Researcher: The target is a Kushneria glycosyltransferase involved in cell wall biosynthesis, possibly a single domain of it: MKKACFIINNMGSGGGTERVALTIINALAEKGHDITLLNLWQDDDMAFFNISSKVKVSCLSTSKTSFYLSYFSIVKKIRNFVKVHNFDTVINVESTLSLFIAPALCANKAWHVNWEHYNFTANGGSKLRTISRYIAAWMADTVVTLTHRDADIWKKRARPRAEILPINNPLPFAQEAYNYNPDAKVVLAVGRLSYQKGFDSLLSAWKEVTRDVQDWQLRIVGNGEDETSLRAQVGKLEITNSVTFFPPTKNIETHYREAGIYCMSSRFEGLPMVLIEANSYGLPIVSFNCLTGPSEVVENNVSGLLAAPENIDELAEKLKYMIKHRSERIKFSKAAYDSSPKFKLDNIIKQWEELINR

The starting minibinder is: MLSYKEILAYAILALISQLAKAKALGQDDDLDNIFGEDFDEEDYKRYSAKYGPGFALIYDLIYNDDYYEEFRRRR

In silico complex, binder last:
Amino acid sequence: MKKACFIINNMGSGGGTERVALTIINALAEKGHDITLLNLWQDDDMAFFNISSKVKVSCLSTSKTSFYLSYFSIVKKIRNFVKVHNFDTVINVESTLSLFIAPALCANKAWHVNWEHYNFTANGGSKLRTISRYIAAWMADTVVTLTHRDADIWKKRARPRAEILPINNPLPFAQEAYNYNPDAKVVLAVGRLSYQKGFDSLLSAWKEVTRDVQDWQLRIVGNGEDETSLRAQVGKLEITNSVTFFPPTKNIETHYREAGIYCMSSRFEGLPMVLIEANSYGLPIVSFNCLTGPSEVVENNVSGLLAAPENIDELAEKLKYMIKHRSERIKFSKAAYDSSPKFKLDNIIKQWEELINR
Amino acid sequence: MLSYKEILAYAILALISQLAKAKALGQDDDLDNIFGEDFDEEDYKRYSAKYGPGFALIYDLIYNDDYYEEFRRRR
């Protein structure tokens, strides 16, 4: 039986990367694969996510320290852990971990998989992220990207020795029967209230929409560091009557069922689960075509509308078009719904099974 | 003889060591420029002298086609 080890910084942080990783890890373990999850840092609350009892969970360190103080110690600990357990495959969840894992595995026969959760160009102001991607391209055996668009970027920019293999994020639940309501007058946006998600741009676009449209509502679901500034922006733009903020919820599907349009204003993405989820409910999507996820889910002018990245006027134009054309919303909805089975969990897991059984 | 992965591992470890030293001395460079689009041959000479052969190797793999071809082979 092949032994696979997934290595992650910390499962307890509760982000989208951790959610995707856990979905894949649990599904593989429940299908009988030998799966170990290695956390580099001790989680204060491992109960935040439901980890399958079939997953072997370990942790290398009891506390997080600075990168430079801990780097060589962590490399040594990973090397020893992998050697002792004799894993056939080692997968780092998120590319920066290749800085530790590539040197740790350099004399080991284990198949090294670098699992990218953003895209090649997304460094968040850290050149260590950029360096880690070149290291992964050169030293890993496989780089898994979330999109075909990102795979092309890796191939062109990094000149990789590694195989570049696109594997989409999965739909984390069984797709419901088609039930789109074309009379729902809600534009839905879901995500962390952060710079990355670009809700400031969405609010500016929404102001333009409200000049022509009076009977639709913008519903923003999430929390984050920008909440205060975004609420202030709603006031400044004088759109308070048409914008509602909702807190994070375990019942996000209620929002998908109530929406008429899904909108994504992100500045950059990997392949967000909420976009795949909205697509599976047949929500027509209006999105900035940022690097890289939107074009993996949305076929422009078929299942939704893509605006040039960060072009607020174009986003507003696409939103107004979708709002004003009920029959087009129905056509986009059906196309979105019908395209969703490619993200079905079983299909994604088969791709992961092929990789870990090599 | 060292494999390509072992050579790269040593280059990474050497580079991280030099970056940590520069940061501890308050002499760290703007990393956005080390591997940025405006990077030129004078930058290469400067950063290779400062950060050592680990930087030079990683840079050459990124930007030098002949050096890249030597290391492109799969195991």

Modeller: Every structure and binding effect discussed here is a computational prediction, with no laboratory measurement behind it.

Researcher: Take Ser3Val with Lys23Tyr. The binder's Ser3, in a loop, grazes target Cys106, and Lys23, in helix 1, lies against target Tyr68. Is binding up, down or flat?

Modeller: Down, by prediction, so the starting design stays. The variant has no reliable pose, which leaves no new contacts to read and no way to tell which swap is responsible.

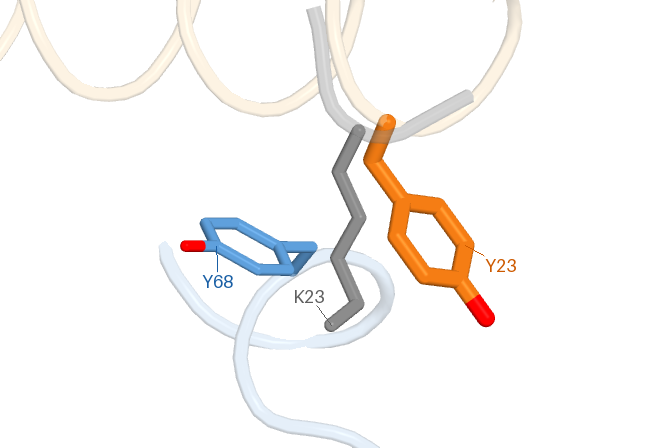
Lys23Tyr beside target Tyr68, with the variant laid onto the earlier pose, the old side chain in gray, the new in orange and target residues in blue. Throughout, dashed lines are the polar contacts of just the one model drawn; only those that persist from model to model count as bonds in the text.

Researcher: Binder Lys5, in helix 1, touches target Cys106 and Met139, hydrogen-bonds to the Met139 backbone and forms a salt bridge with Asp141. Does Lys5Ile hurt or help?

Modeller: It is predicted to hurt badly and is dropped. Again no trustworthy pose emerges. Isoleucine offers a greasy surface but cannot replace lysine's charged, hydrogen-bonding tip, which probably helps anchor this end of the helix.

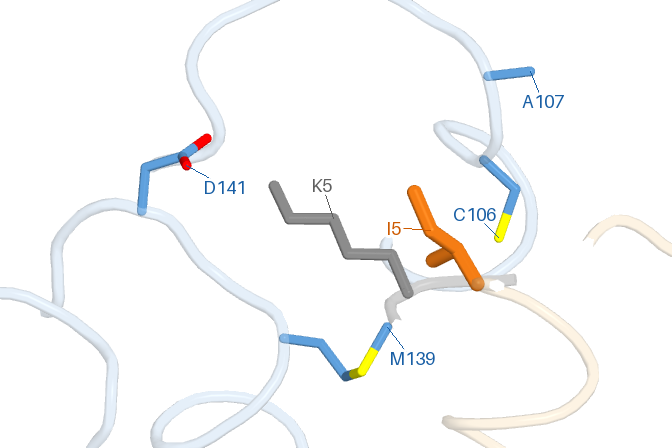
Lys5Ile with target Cys106, Ala107, Met139 and Asp141.

Researcher: Further along helix 1, Leu13 rests against target Tyr71 and Phe72. What does Leu13Phe do to complex formation?

Modeller: Complex formation is predicted to be strongly favoured, making this the best design so far. Phe13 keeps both aromatic neighbours and also reaches target Val75 and Pro103. The larger ring seems to fill a hydrophobic hollow that leucine only partly occupies. The binder's loop adjusts too: Leu31 leaves target Lys127 for Phe67 and a backbone hydrogen bond to Tyr68, while Asp32 bonds to Ser126.

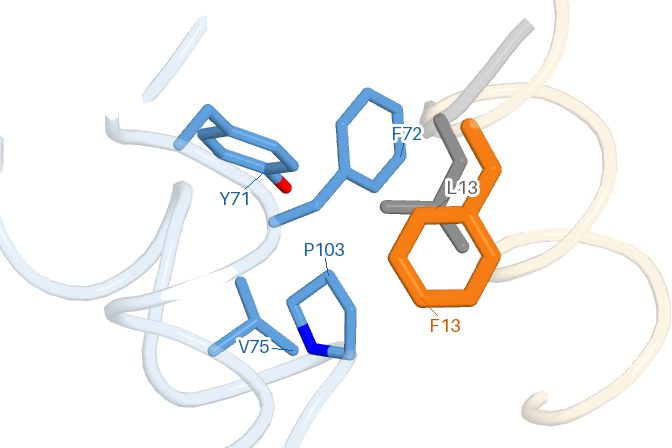
Leu13Phe with target Tyr71, Phe72, Val75 and Pro103.

Researcher: Now Leu19Ile with Asn33Asp. Leu19, in helix 1, touches target Tyr68, while Asn33, in the loop, has no lasting partner. Which way does binding go?

Modeller: Predicted binding goes down, and neither swap is kept. Ile19 still meets target Tyr68 and Asp33 stays unengaged. Binder Asp32 gains target Lys127, but Leu31 loses Phe67 and Tyr68. That loss may matter, though this pair alone cannot show which swap causes it.

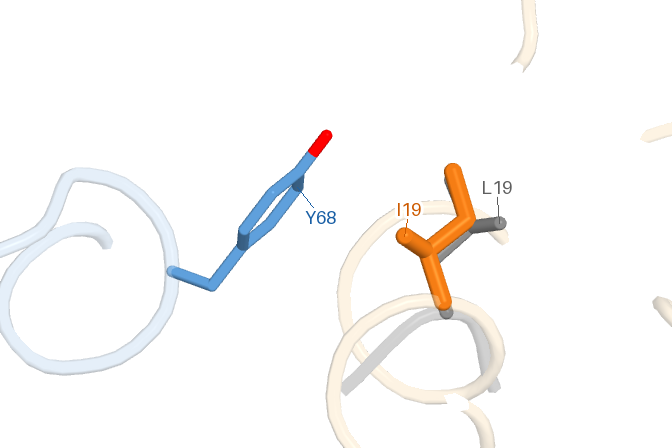
Leu19Ile with target Tyr68.

Researcher: Does Leu19Ile by itself, replacing that same leucine against target Tyr68, help or hurt?

Modeller: It hurts predicted binding, so Leu19 stays. Isoleucine preserves the contact, but despite some gains elsewhere, binder Leu31 again loses target Phe67 and Tyr68, and Asp32 loses Ser126. Isoleucine branches next to the backbone and suits helices less well than leucine, so it may subtly disturb the fit.

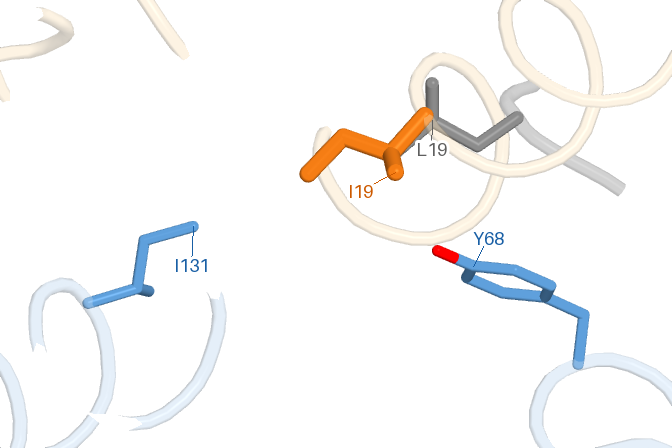
Leu19Ile with target Tyr68 and Ile131.

Researcher: Neither Gln18 in helix 1 nor Asp60 in helix 3 steadily touches the target. How do Gln18Lys and Asp60Asn together affect complex formation?

Modeller: It is predicted to be favoured, and both join the best design so far. Neither new residue engages the target. Binder Asp32 now touches target Lys127 and the Phe35 backbone hydrogen-bonds to it, while the loop gives up its links to Phe67, Tyr68 and Ser126. The binder becomes less negative, but the contacts don't explain the gain, and neither swap can claim it alone.

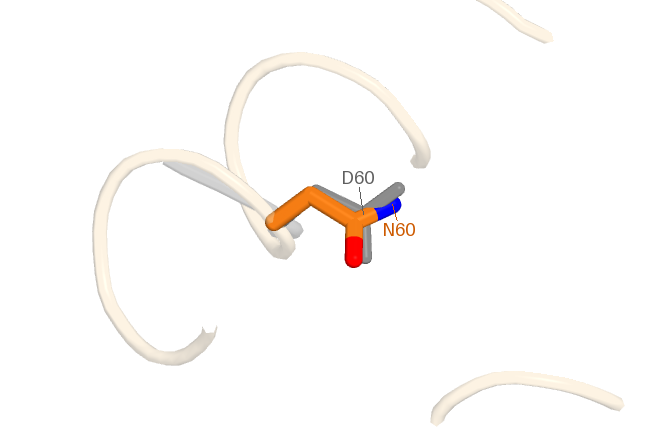
Asp60Asn, with no target residue close enough to draw.

Researcher: The binder's Asp29 sits in the loop without a regular target contact. With Asp29Val, is binding up, down or flat?

Modeller: Down in the prediction, so Asp29 remains. Valine only brushes target Tyr68. Putting a hydrophobic side chain in a probably exposed loop may cost more than that slight contact returns.

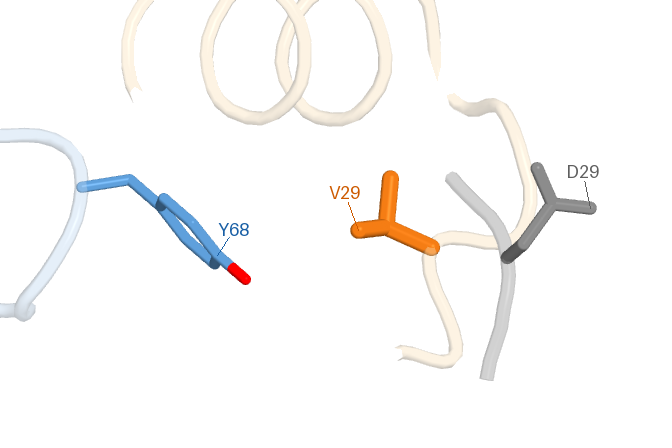
Asp29Val near target Tyr68, with the old binder laid onto the new pose.

Researcher: Leu61, in helix 3, leans on target Trp138, and its backbone hydrogen-bonds to Arg159. Would Leu61Trp hurt or help?

Modeller: It is expected to hurt and is set aside. Trp61 still touches target Trp138 but loses the Arg159 bond. Binder Leu31 also loses target Leu128, and Phe35 its bond to Lys127. The bulky ring may push the binder slightly out of position.

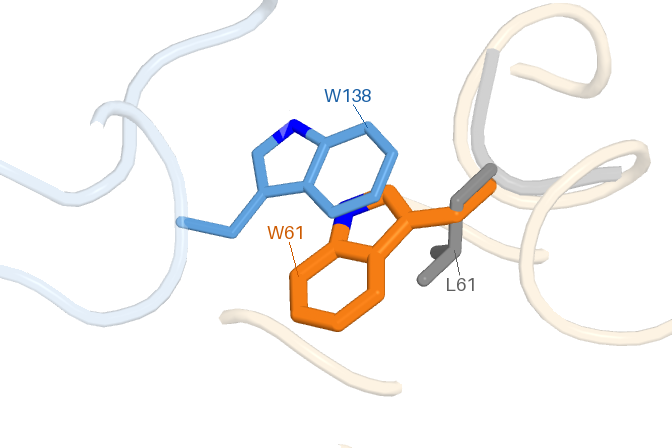
Leu61Trp with target Trp138.

Researcher: Consider Leu8Tyr with Ile62Asn. Leu8, in helix 1, contacts target Trp138 and Met139. Ile62, in helix 3, contacts target Tyr134 and Trp138, with a backbone hydrogen bond to Arg159. What happens to complex formation?

Modeller: It is predicted to be strongly disfavoured, and both are discarded. No dependable pose is found. Tyrosine may crowd the patch around target Trp138, and polar asparagine would cover it poorly, but their effects cannot be separated.

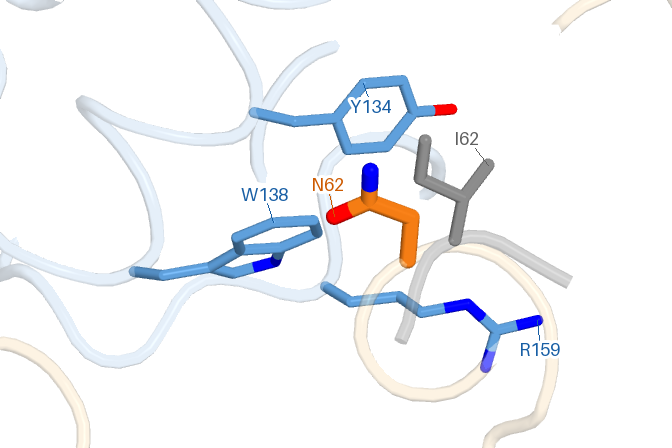
Ile62Asn with target Tyr134, Trp138 and Arg159, the variant laid onto the earlier pose.

Researcher: What about Ile16Val with Tyr68Gln? Ile16, in helix 1, touches target Phe67, Tyr71 and Phe72. The binder's own Tyr68, in helix 4, lies along target Arg159 and hydrogen-bonds to the backbones of Arg159 and Pro160. Does binding rise, fall or stay flat?

Modeller: Predicted binding is about flat, so the best design so far is unchanged. Val16 keeps all the same aromatic partners. Gln68 loses the tyrosine's contacts and touches target Trp138 instead. Gains and losses elsewhere may balance, or one swap may offset the other.

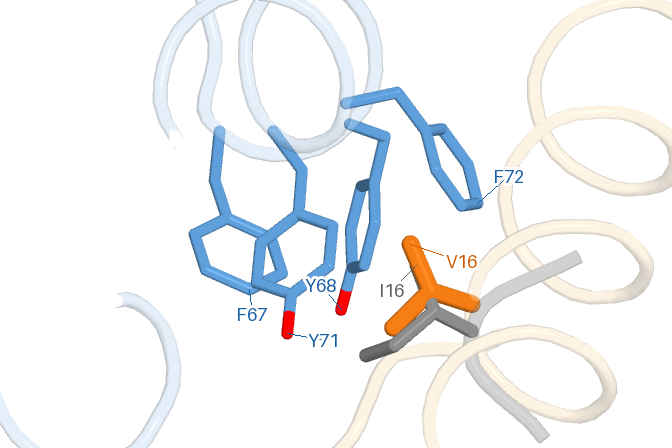
Ile16Val with target Phe67, Tyr68, Tyr71 and Phe72.

Researcher: The loop's Phe35 sits against target Ile131, with its backbone bonded to Lys127. Is Phe35Tyr a help or a hindrance?

Modeller: A hindrance to predicted binding, so Phe35 stays. Tyr35 retains both contacts, but binder Ile58 loses target Trp138 and binder Tyr68 its bond to target Pro160. The added hydroxyl may be awkward in hydrophobic surroundings, though the local contacts show no clear cause.

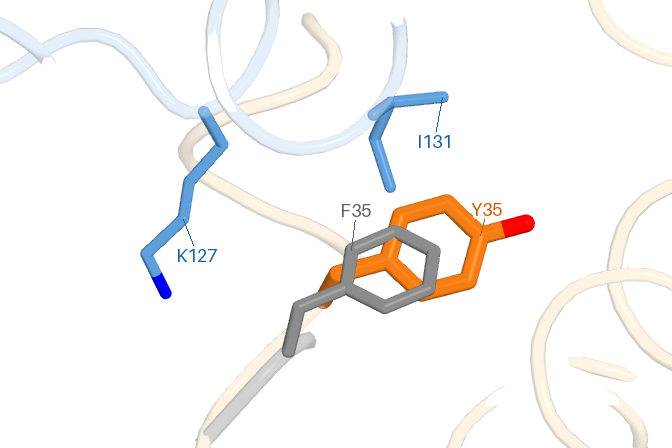
Phe35Tyr with target Lys127 and Ile131.

Researcher: Binder Ala14, in helix 1, and Asn33, in the loop, both lack steady target contacts. What is the effect of Ala14Ser with Asn33Asp on complex formation?

Modeller: It is predicted to be favoured, giving a new best design so far. Neither new side chain settles against the target, but the loop rearranges. Binder Asp28 forms a salt bridge with target Lys127, Asp30 touches that lysine, and Asp32 hydrogen-bonds to the Thr130 backbone. Phe35 loses its Lys127 bond, and Lys5 and Ala9 leave target Cys106. A more acidic loop plausibly suits the lysine, but Asn33Asp also appears in an earlier unfavourable pair, and neither swap is tested alone.

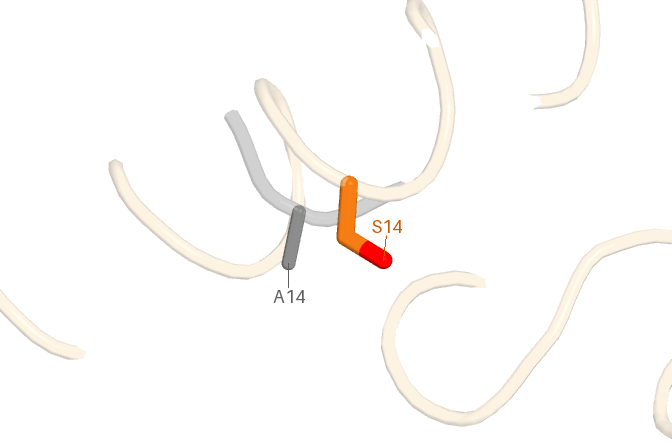
Ala14Ser, with no target residue near enough to show.

Researcher: On this design, binder Leu19 touches target Tyr68 and Asp29 skims target Lys127. With Leu19Ile and Asp29Val, is binding up, down or flat?

Modeller: Computed binding is down, and neither is adopted. Ile19 holds its contact, while Val29 has no stable partner. Helix 1 regains some contact with target Cys106, but binder Ala20 loses target Tyr68, and Asp28 and Asp30 lose Lys127. Each swap is also unfavourable alone in an earlier design, so both may contribute.

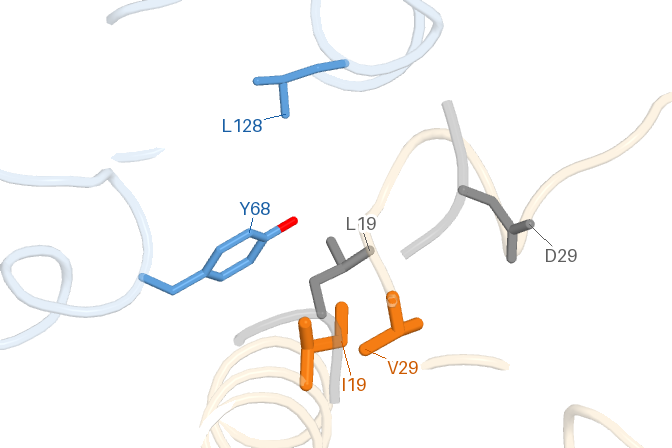
Leu19Ile and Asp29Val with target Tyr68 and Leu128.

Researcher: And Leu19Ile with Gln27Glu? Leu19 rests on target Tyr68, and Gln27, in the loop, has no steady contact. Do they hurt or help?

Modeller: They are predicted to hurt and are left out. Ile19 keeps target Tyr68, and Glu27 finds no partner. Binder Ala20 again loses target Tyr68, and the salt bridge from Asp28 to target Lys127 disappears. Leu19Ile is the likelier culprit given its other results, but the effect of Gln27Glu is not isolated.

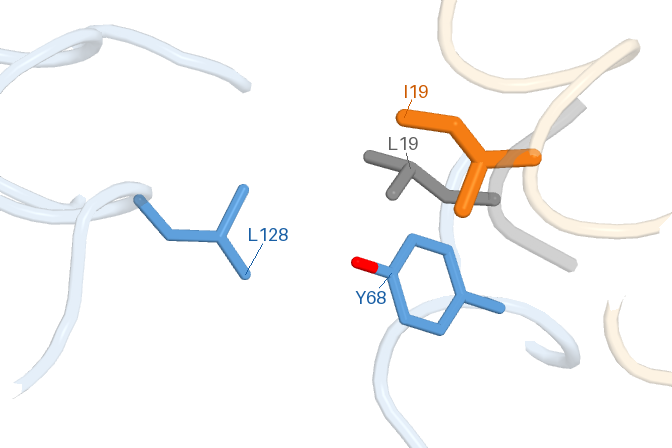
Leu19Ile with target Tyr68 and Leu128.

Researcher: Which design comes out best overall?

Modeller: The one carrying Leu13Phe, Ala14Ser, Gln18Lys, Asn33Asp and Asp60Asn. It is predicted to bind far better than the start, and its modelled interface is confident. Its sequence is: MLSYKEILAYAIFSLISKLAKAKALGQDDDLDDIFGEDFDEEDYKRYSAKYGPGFALIYNLIYNDDYYEEFRRRR

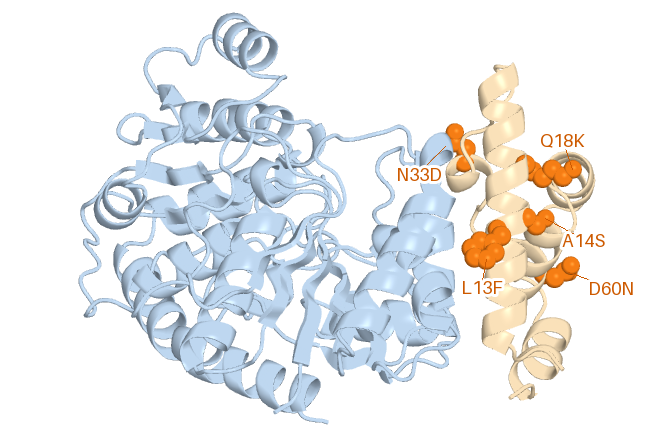
The whole final complex, with the target pale blue, the binder pale orange and the side chains that differ from the start as orange spheres.

Researcher: What does this target want from a binder?

Modeller: The predictions favour a hydrophobic face on helix 1. Phenylalanine at binder position 13, the clearest single gain, fills the site formed by target Tyr71, Phe72, Val75 and Pro103. Beside it, they favour an aliphatic residue at 16, leucine at 19 against target Tyr68, and lysine at 5 bonding to the Met139 backbone.

Binder Leu8, Ile58, Leu61 and Ile62 cover target Trp138 with medium-sized hydrophobic side chains. The backbones of binder residues 61 and 62 hydrogen-bond to target Arg159, and Asp65 pairs with its charge. In the loop, the favoured design sets aspartates at 28, 30 and 32 around target Lys127 and Thr130, with phenylalanine at 35.

The predictions argue against isoleucine at 5 or 19, valine at 29, tyrosine at 35, tryptophan at 61, and the paired swaps Ser3Val with Lys23Tyr and Leu8Tyr with Ile62Asn. Extra bulk is favoured where the target appears to have room for it, and a swap that keeps its own contacts can still unsettle others across the interface.